The target is the Mycobacterium lipoprotein LprC: MTTDILAKTVGADPLDIQSTFVGAICRWQAANPAGLIDITRFWFEQGSLANERKVAEGLKYQIESRSIAGVQSIVMRPNDPNGSCGVASDAAGVVGWWVNPQAPGIDACAQAIKLMELTLSTNS

The starting binder is a nanobody (VHH), numbered sequentially along its chain: QVQLVESGGGLVQPGGRLRLSCAASGFTARILAMQWYRQSPGTERELVAAILLYEPYTDYGDSVKGRFTISRDNAKTTVYLEMNSLKPEDTATYYCSAIDPLGTYWGRGTQVTVSS

The two are predicted to dock like this:
């Protein structure tokens, strides 16, 4: 996932994206006219979709099963006022994308799903 | 509220050792990674060590490799930094940082001073 593709997906200027990487965790903060958006990708090679569902259940997130690019996935909503959304997919362990807007009005689930589609299509 | 509380800093002689702790509380999402940064006056924060909480991964700044060890206790949501063979150049404020899917968080820092 390049900075340019990430910026286009979430409606941000690539020059206004800051990034941090910790092993398999990538974090971006993007700025657009609606405000800041925090974006996280993780890939746990020894993880599982079942474990991600269990963690989300313990956190009382709303969970929806979905197929994304032909891959078994879940969509997770923590029910925060700005509409943060996460997606986890069963791909060589587990891959996750989270979109956390700092203001309401962004469809974070649509953005997280699009980022996952791009990830799964590129790596397939 | 999200809190990261560092402890264990202090004054130590060169060649000495210290153990820093960072306790995390108030998180409403799973913490994925925790990190130690340090900063001296007039400089930018620099990475000291990083650990993933759910994968076997650690990373270290070049100047501390072989001397510092990061570890975790997931039952307490706490990370540690064992600092050995301390040098005057290690004098800094040490900050704990945590990453969850919703944000990046910082503690208030703990002072480490290495002086004769």
């Amino acid at each position: 996932m390049t900075t340019d593709i990430l910026a286009k997906t979430v409606g941000a200027d690539p020059l206004d994206i800051q990034s941090t990487f910790v092993g398999a965790i990538c974090r971006w903060q993007a700025a657009n006219p609606a405000g800041l958006i925090d974006i996280t990708r993780f890939w746990f090679e020894q993880g599982s979709l079942a474990n991600e569902r269990k963690v989300a259940e313990g956190l009382k997130y709303q969970i929806e099963s979905r197929s994304i690019a032909g891959v078994q996935s879940i969509v997770m909503r923590p029910n925060d006022p700005n509409g943060s959304c996460g997606v986890a997919s069963d791909a060589a362990g587990v891959v996750g994308w989270w979109v956390n807007p700092q203001a309401p009005g962004i469809d974070a689930c649509a953005q997280a799903i699009k980022l996952m589609e791009l990830t799964l299509s590129t790596n397939s | 509220q999200v809190q990261l509380v560092e402890s264990g800093g202090g004054l130590v002689q060169p060649g000495g050792r210290l153990r820093l702790s960072c306790a995390a509380s108030g998180f409403t999402a799973r913490i994925l990674a925790m990190q130690w940064y340090r900063q001296s006056p007039g400089t930018e924060r620099e990475l000291v060590a990083a650990i993933l909480l759910y994968e076997p991964y650690t990373d270290y700044g070049d100047s501390v490799k072989g001397r510092f060890t990061i570890s975790r206790d997931n039952a307490k949501t706490t990370v540690y930094l064992e600092m050995n063979s301390l040098k005057p150049e290690d004098t800094a404020t040490y900050y704990c940082s945590a990453i969850d899917p919703l944000g990046t968080y910082w503690g208030r820092g703990t002072q480490v001073t290495v002086s004769s």

All structures and binding outcomes described here come from computational prediction, with none measured by experiment.

The first mutant carries Y57->N in the nanobody's CDR2 and is strongly disfavored by the calculation. Y57 rests against target residues V22 and G23, whereas the mutant cannot be placed on the target with confidence. A small polar amide is probably a poor stand-in for the aromatic ring on this nonpolar loop. The starting design remains the parent sequence.

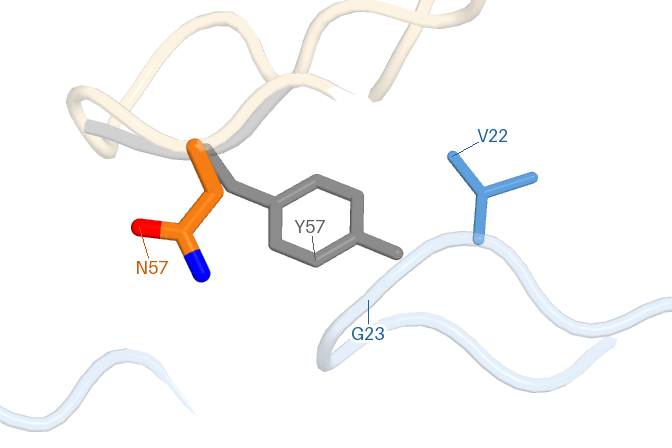
Y57->N laid onto the earlier design's pose near target V22 and G23, with the old side chain gray, the new one orange and target residues blue. Only one of the repeated predictions is pictured each time, with dashes for its possible hydrogen bonds; the text follows the consensus of the predictions, so the two can differ.

Combining L52->F in CDR2 with T104->P in CDR3 is also strongly disfavored, and no reliable binding pose emerges. In the parent, L52 lies against target V22 and I25, and T104 hydrogen bonds to target R27. Phenylalanine adds bulk, while proline removes a hydroxyl and constrains the backbone, so either could be responsible.

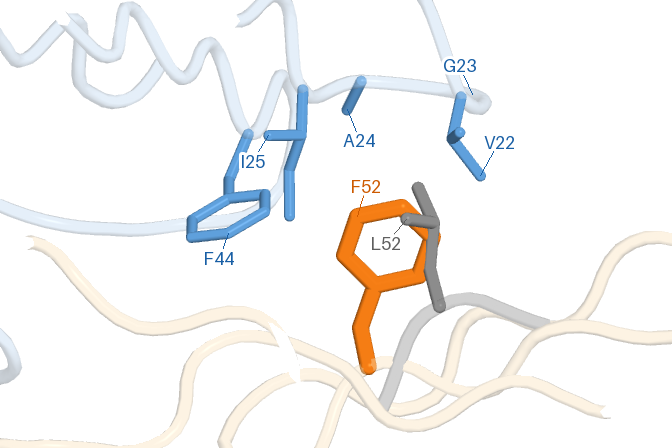
L52->F beside target V22, A24, I25 and F44.

The calculation disfavors P101->S in CDR3. Serine keeps proline's contact with target W98 but loses the backbone hydrogen bond to target T40. The rigid proline ring may be what holds the backbone in position for that bond.

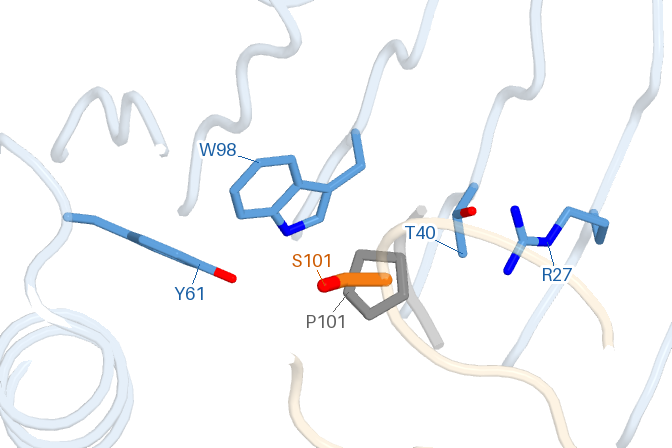
P101->S with target R27, T40 and W98.

Next door, L102->R is favored. Leucine contacts target W98 and N100, with a backbone hydrogen bond to the latter. Arginine still lies along both and hydrogen bonds to N100, but also reaches target P78, forms a salt bridge with D80 and hydrogen bonds to S84. Its long chain appears to supply leucine's nonpolar surface while delivering a positive charge to an acidic partner. Elsewhere, binder L32 gains target F42, although CDR3 gives up backbone hydrogen bonds to target R27. This mutant becomes the parent sequence.

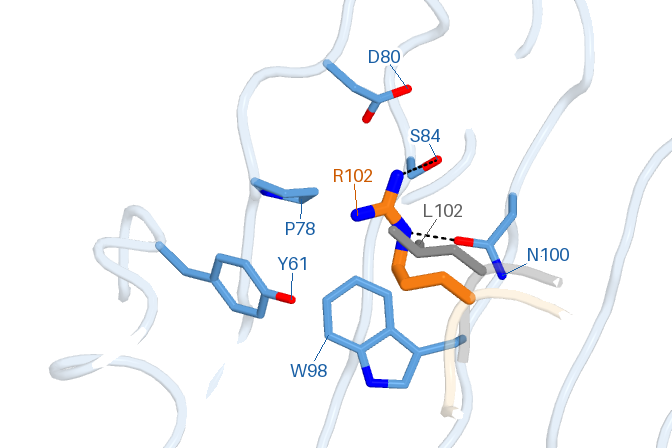
L102->R among target P78, D80, S84, W98 and N100.

A mutant with both D100->Y and G103->H in CDR3 is disfavored. The old residues only graze the target around R27, and the larger rings do no more. Meanwhile binder R102 loses its hydrogen bonds to target S84 and N100, and binder T28 its backbone bond to target Y61. Added bulk may distort the loop, though neither substitution can be singled out.

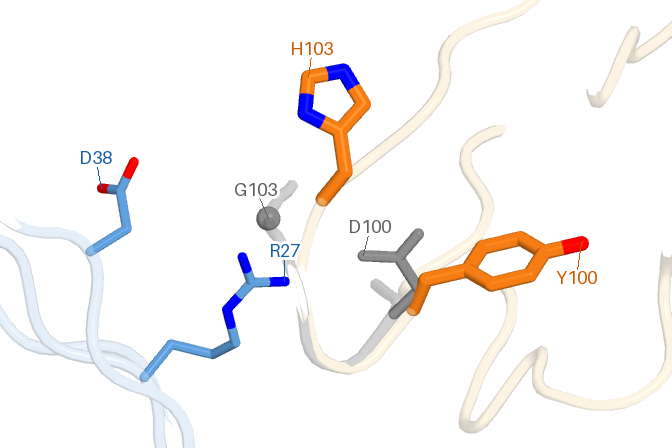
D100->Y and G103->H near target R27 and D38.

A50->Y, in CDR2, is disfavored by the calculation. Alanine makes only slight contact with target V22, while tyrosine settles against V22 and G23. However, binder L52 loses V22 and binder Y57 loses both, so the new ring seems to displace its neighbors from surface they already cover.

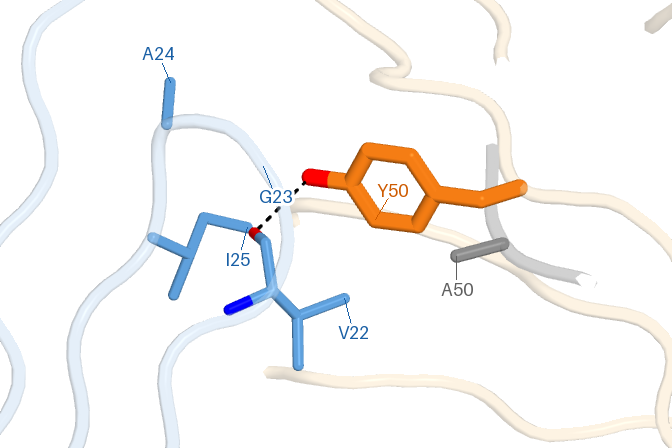
A50->Y beside target residues V22 to I25.

Q35->R in CDR1 leaves the prediction essentially unchanged, and the parent is kept. Glutamine just brushes target V22, and arginine brushes T20 and V22 without finding a partner for its charge.

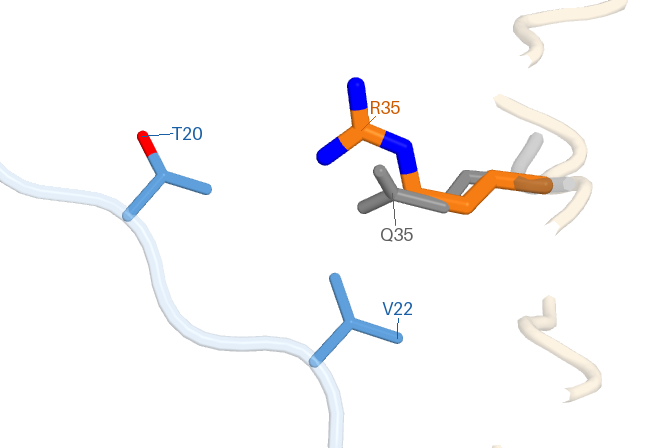
Q35->R near target T20 and V22.

The calculation favors Y54->G in CDR2. Tyrosine has no consistent target contact, and glycine sits only lightly against target F44, G47 and E52. The larger changes are nearby: binder L52 trades target V22 for F21 and F44, binder E55 gains target Q46, and binder Y57 leaves target V22 and G23. Glycine's small size and backbone freedom plausibly let the loop settle differently. This mutant is the new parent sequence.

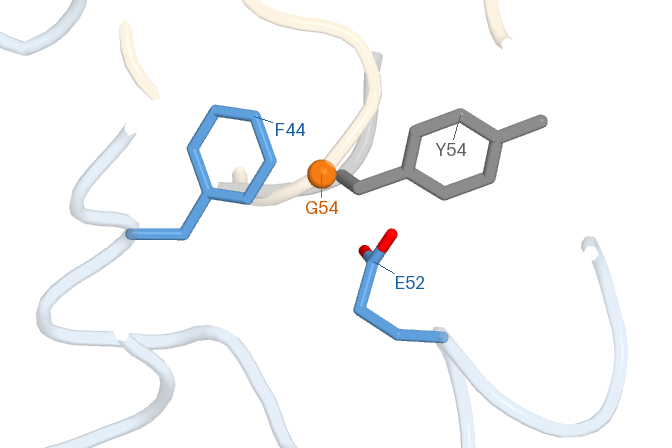
Y54->G near target F44 and E52, with the old binder laid onto the new pose.

Putting a side chain back with G54->N is disfavored. Asparagine makes firmer contact with target F44 than glycine does, but binder L52 loses target F21 and F44, and binder E55 loses target Q46. These are the contacts that arrived with glycine, which supports the idea that position 54 works by shaping the loop.

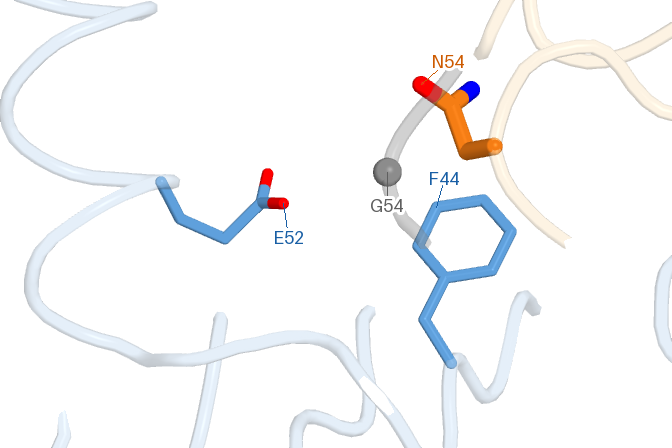
G54->N with target F44 and E52.

In CDR1, L32->V is strongly disfavored. Both side chains contact the hydrophobic patch of target I25, F42 and F44, and binder L52 loses target F21. The contacts do little to explain so large a penalty, but the shorter, beta-branched valine may fill the patch less well.

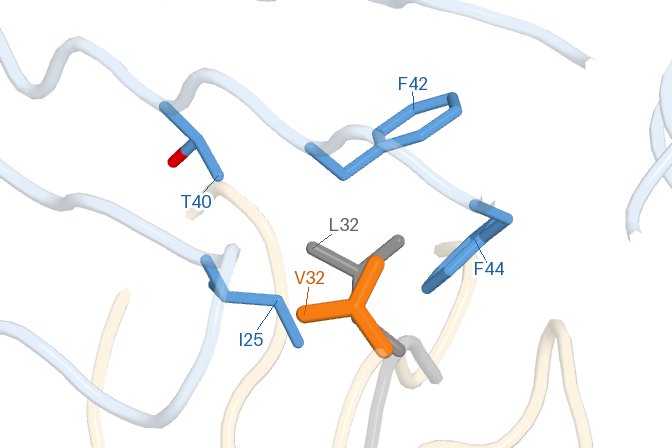
L32->V against target I25, T40, F42 and F44.

Together, A29->G in CDR1 and E55->D in CDR2 are favored by the calculation. Position 29 stays at the fringe of target L59 and Y61. Aspartate, like glutamate, lies against target F44 and Q46 and hydrogen bonds to the backbone of E45 and Q46. Binder L52 gains target A24, and the R102 salt bridge to target D80, which comes and goes between models, is present again. A shorter acid might draw CDR2 closer, but the credit cannot be divided. Both substitutions enter the parent sequence.

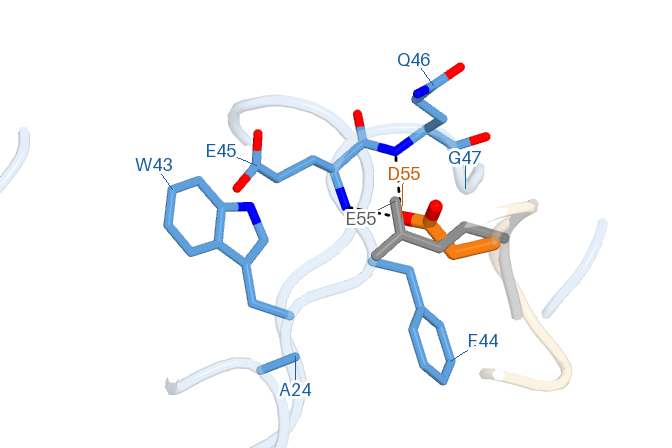
E55->D beside target F44, E45, Q46 and G47.

T28->M in CDR1 comes out about level with the parent and is not adopted. Either residue hydrogen bonds to target Y61 through its backbone, which likely explains why the side chain matters little. Binder L52 loses target A24 and binder R102 loses target S84, at no evident cost.

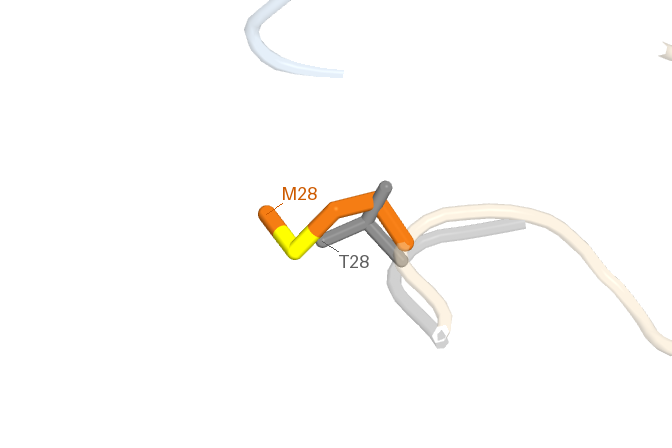
T28->M, with no target residue close enough to be drawn.

The calculation is likewise indifferent to Q35->L, so glutamine stays. In the current parent, Q35 rests against target F21, and leucine does the same, while binder L52 loses target A24. Making this position more hydrophobic brings no apparent benefit.

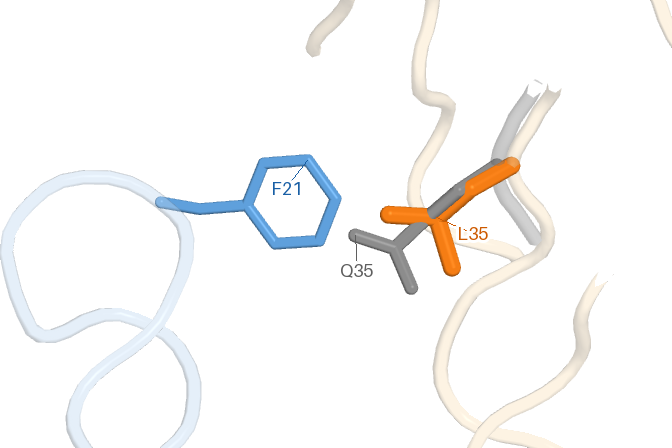
Q35->L next to target F21.

L32->I is strongly disfavored. Isoleucine meets the same target residues as leucine, I25, F42 and F44, but binder A33 and L52 both lose target F21, and L52 also loses A24. Since these side chains are isomers, the penalty points to shape: branching close to the backbone may disturb how the surrounding residues sit.

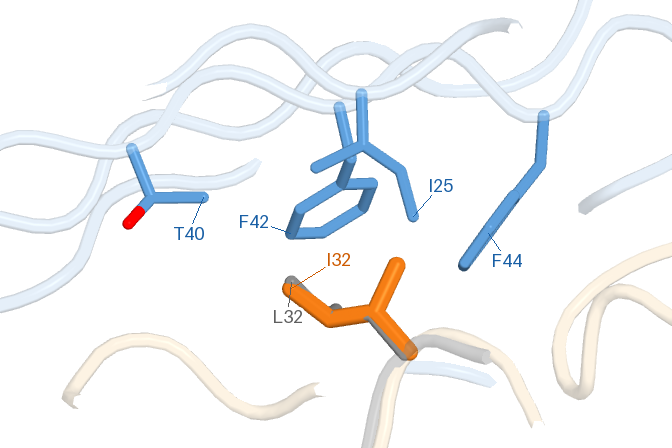
L32->I against target I25, T40, F42 and F44.

The calculation strongly disfavors L32->Y as well. Tyrosine keeps target I25, F42 and F44 and extends to W98, to which it hydrogen bonds, while binder L52 loses target A24. These contacts do not account for the result. With smaller, equal-sized and larger replacements all faring badly, the patch seems to fit leucine specifically.

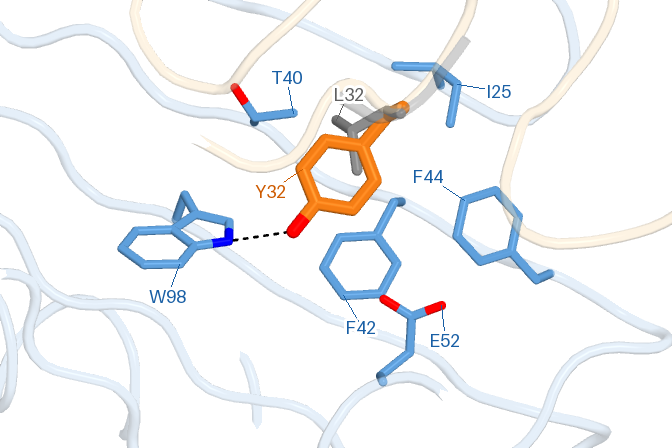
L32->Y among target I25, F42, F44 and W98.

Pairing G29->I in CDR1 with R102->T in CDR3 is roughly neutral, and the parent sequence stands. Isoleucine reaches target P78, whereas glycine only skims L59 and Y61. Threonine gives up arginine's salt bridge to target D80 and hydrogen bond to S84, but stays against N100 and makes a backbone hydrogen bond to R27. The new contacts may offset the lost ones, although the separate effects are unknown.

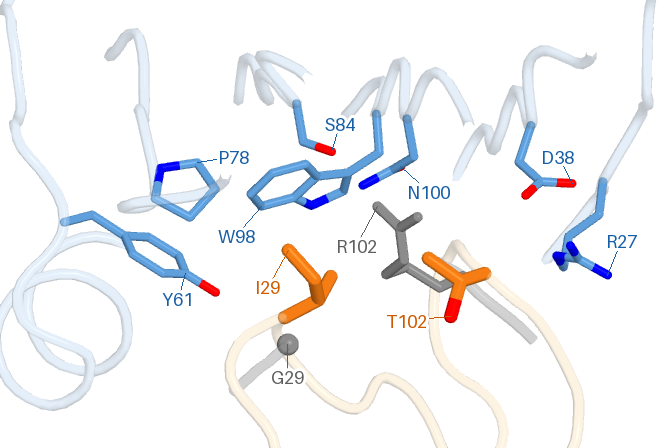
R102->T and G29->I with target R27, Y61, P78, S84 and N100.

The double mutant L32->I with L52->F is strongly disfavored by the calculation. The nanobody shifts on the target, and position 32 keeps only target I25, losing F42 and F44. Where L52 spans target F21, A24, I25 and F44, phenylalanine finds no lasting contact. Binder T28 and R30 also lose their backbone bonds to target Y61. L32->I carries a large penalty by itself, so phenylalanine's share is uncertain.

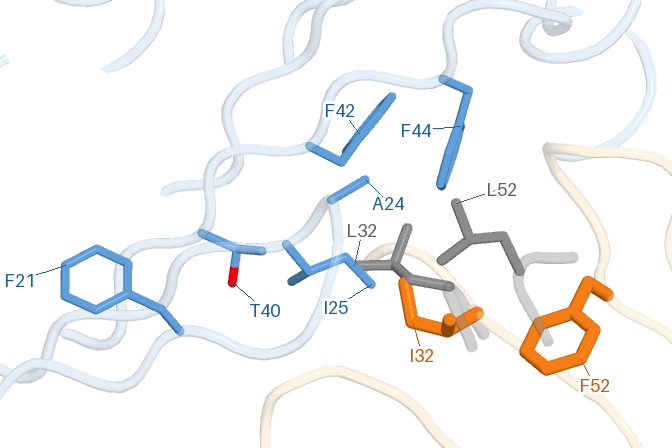
L32->I and L52->F near target F21, A24, I25, F42 and F44.

R30->L in CDR1 is heavily disfavored, and the mutant has no dependable pose. Arginine forms a salt bridge with E52 and lies against V55, both on a target helix, and its backbone hydrogen bonds to target Y61. Leucine could offer nonpolar contact but no charge, suggesting that the salt bridge helps anchor the nanobody.

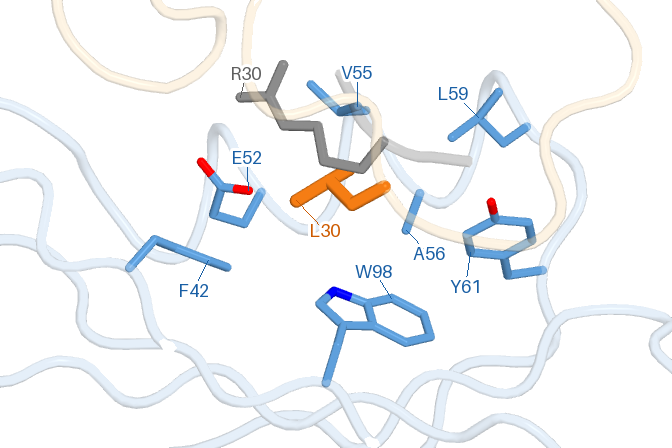
R30->L with target E52, V55, L59 and Y61.

The calculation strongly disfavors D55->Y in CDR2. Tyrosine keeps target F44 and Q46, reaches G47, and contacts and hydrogen bonds to N51 and E52. However, it gives up aspartate's hydrogen bonds to the backbone of target E45 and Q46, and binder T28 and R30 lose their bonds to target Y61. A carboxylate, as in aspartate or glutamate, appears to suit this loop better than a bulky ring does.

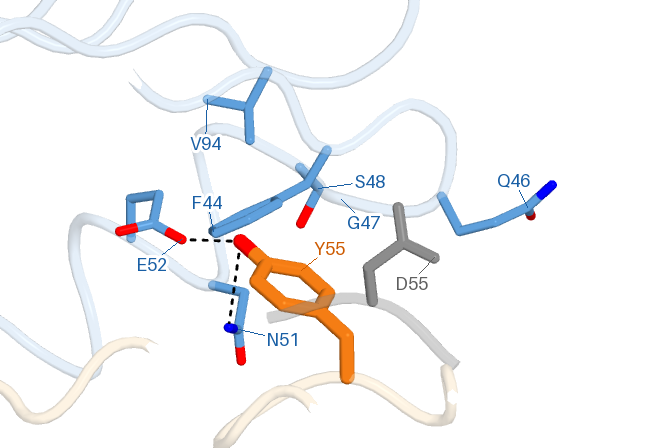
D55->Y among target F44, Q46, G47, N51 and E52.

The best design overall carries A29->G, Y54->G, E55->D and L102->R. It is strongly favored over the starting nanobody, and its interface is predicted with confidence.

Its sequence is: QVQLVESGGGLVQPGGRLRLSCAASGFTGRILAMQWYRQSPGTERELVAAILLGDPYTDYGDSVKGRFTISRDNAKTTVYLEMNSLKPEDTATYYCSAIDPRGTYWGRGTQVTVSS

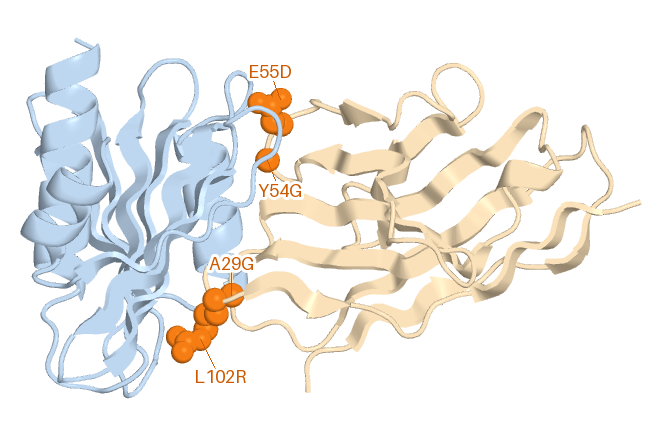
The final complex, with the target pale blue, the binder pale orange and side chains that differ from the start shown as orange spheres.

Against LprC, the predictions favor a closely fitted hydrophobic center. Binder position 32 prefers leucine on target I25, F42 and F44. Leucine at 52 covers target F21, A24, I25 and F44, though it is never changed alone. Glycine at 54 appears to help CDR2 settle, and proline at 101 lies on target W98 with a backbone bond to T40.

Around this center, the predictions favor specific polar anchors: arginine at binder position 30 for target E52, and an acidic side chain at 55 for the backbone of target E45 and Q46. At 102, arginine reaching target D80 and S84 is preferred to leucine, although threonine is tolerated alongside isoleucine at 29. Binder positions 28 and 35 accept the alternatives tried.

The calculation argues against beta-branched or aromatic residues at binder position 32, tyrosine at 50 or 55, and losing the charge at 30. It also disfavors serine at 101, rings at 100 and 103 together, and, in the starting design, asparagine at 57. Extra contacts from a larger side chain tend not to pay when neighboring residues lose theirs.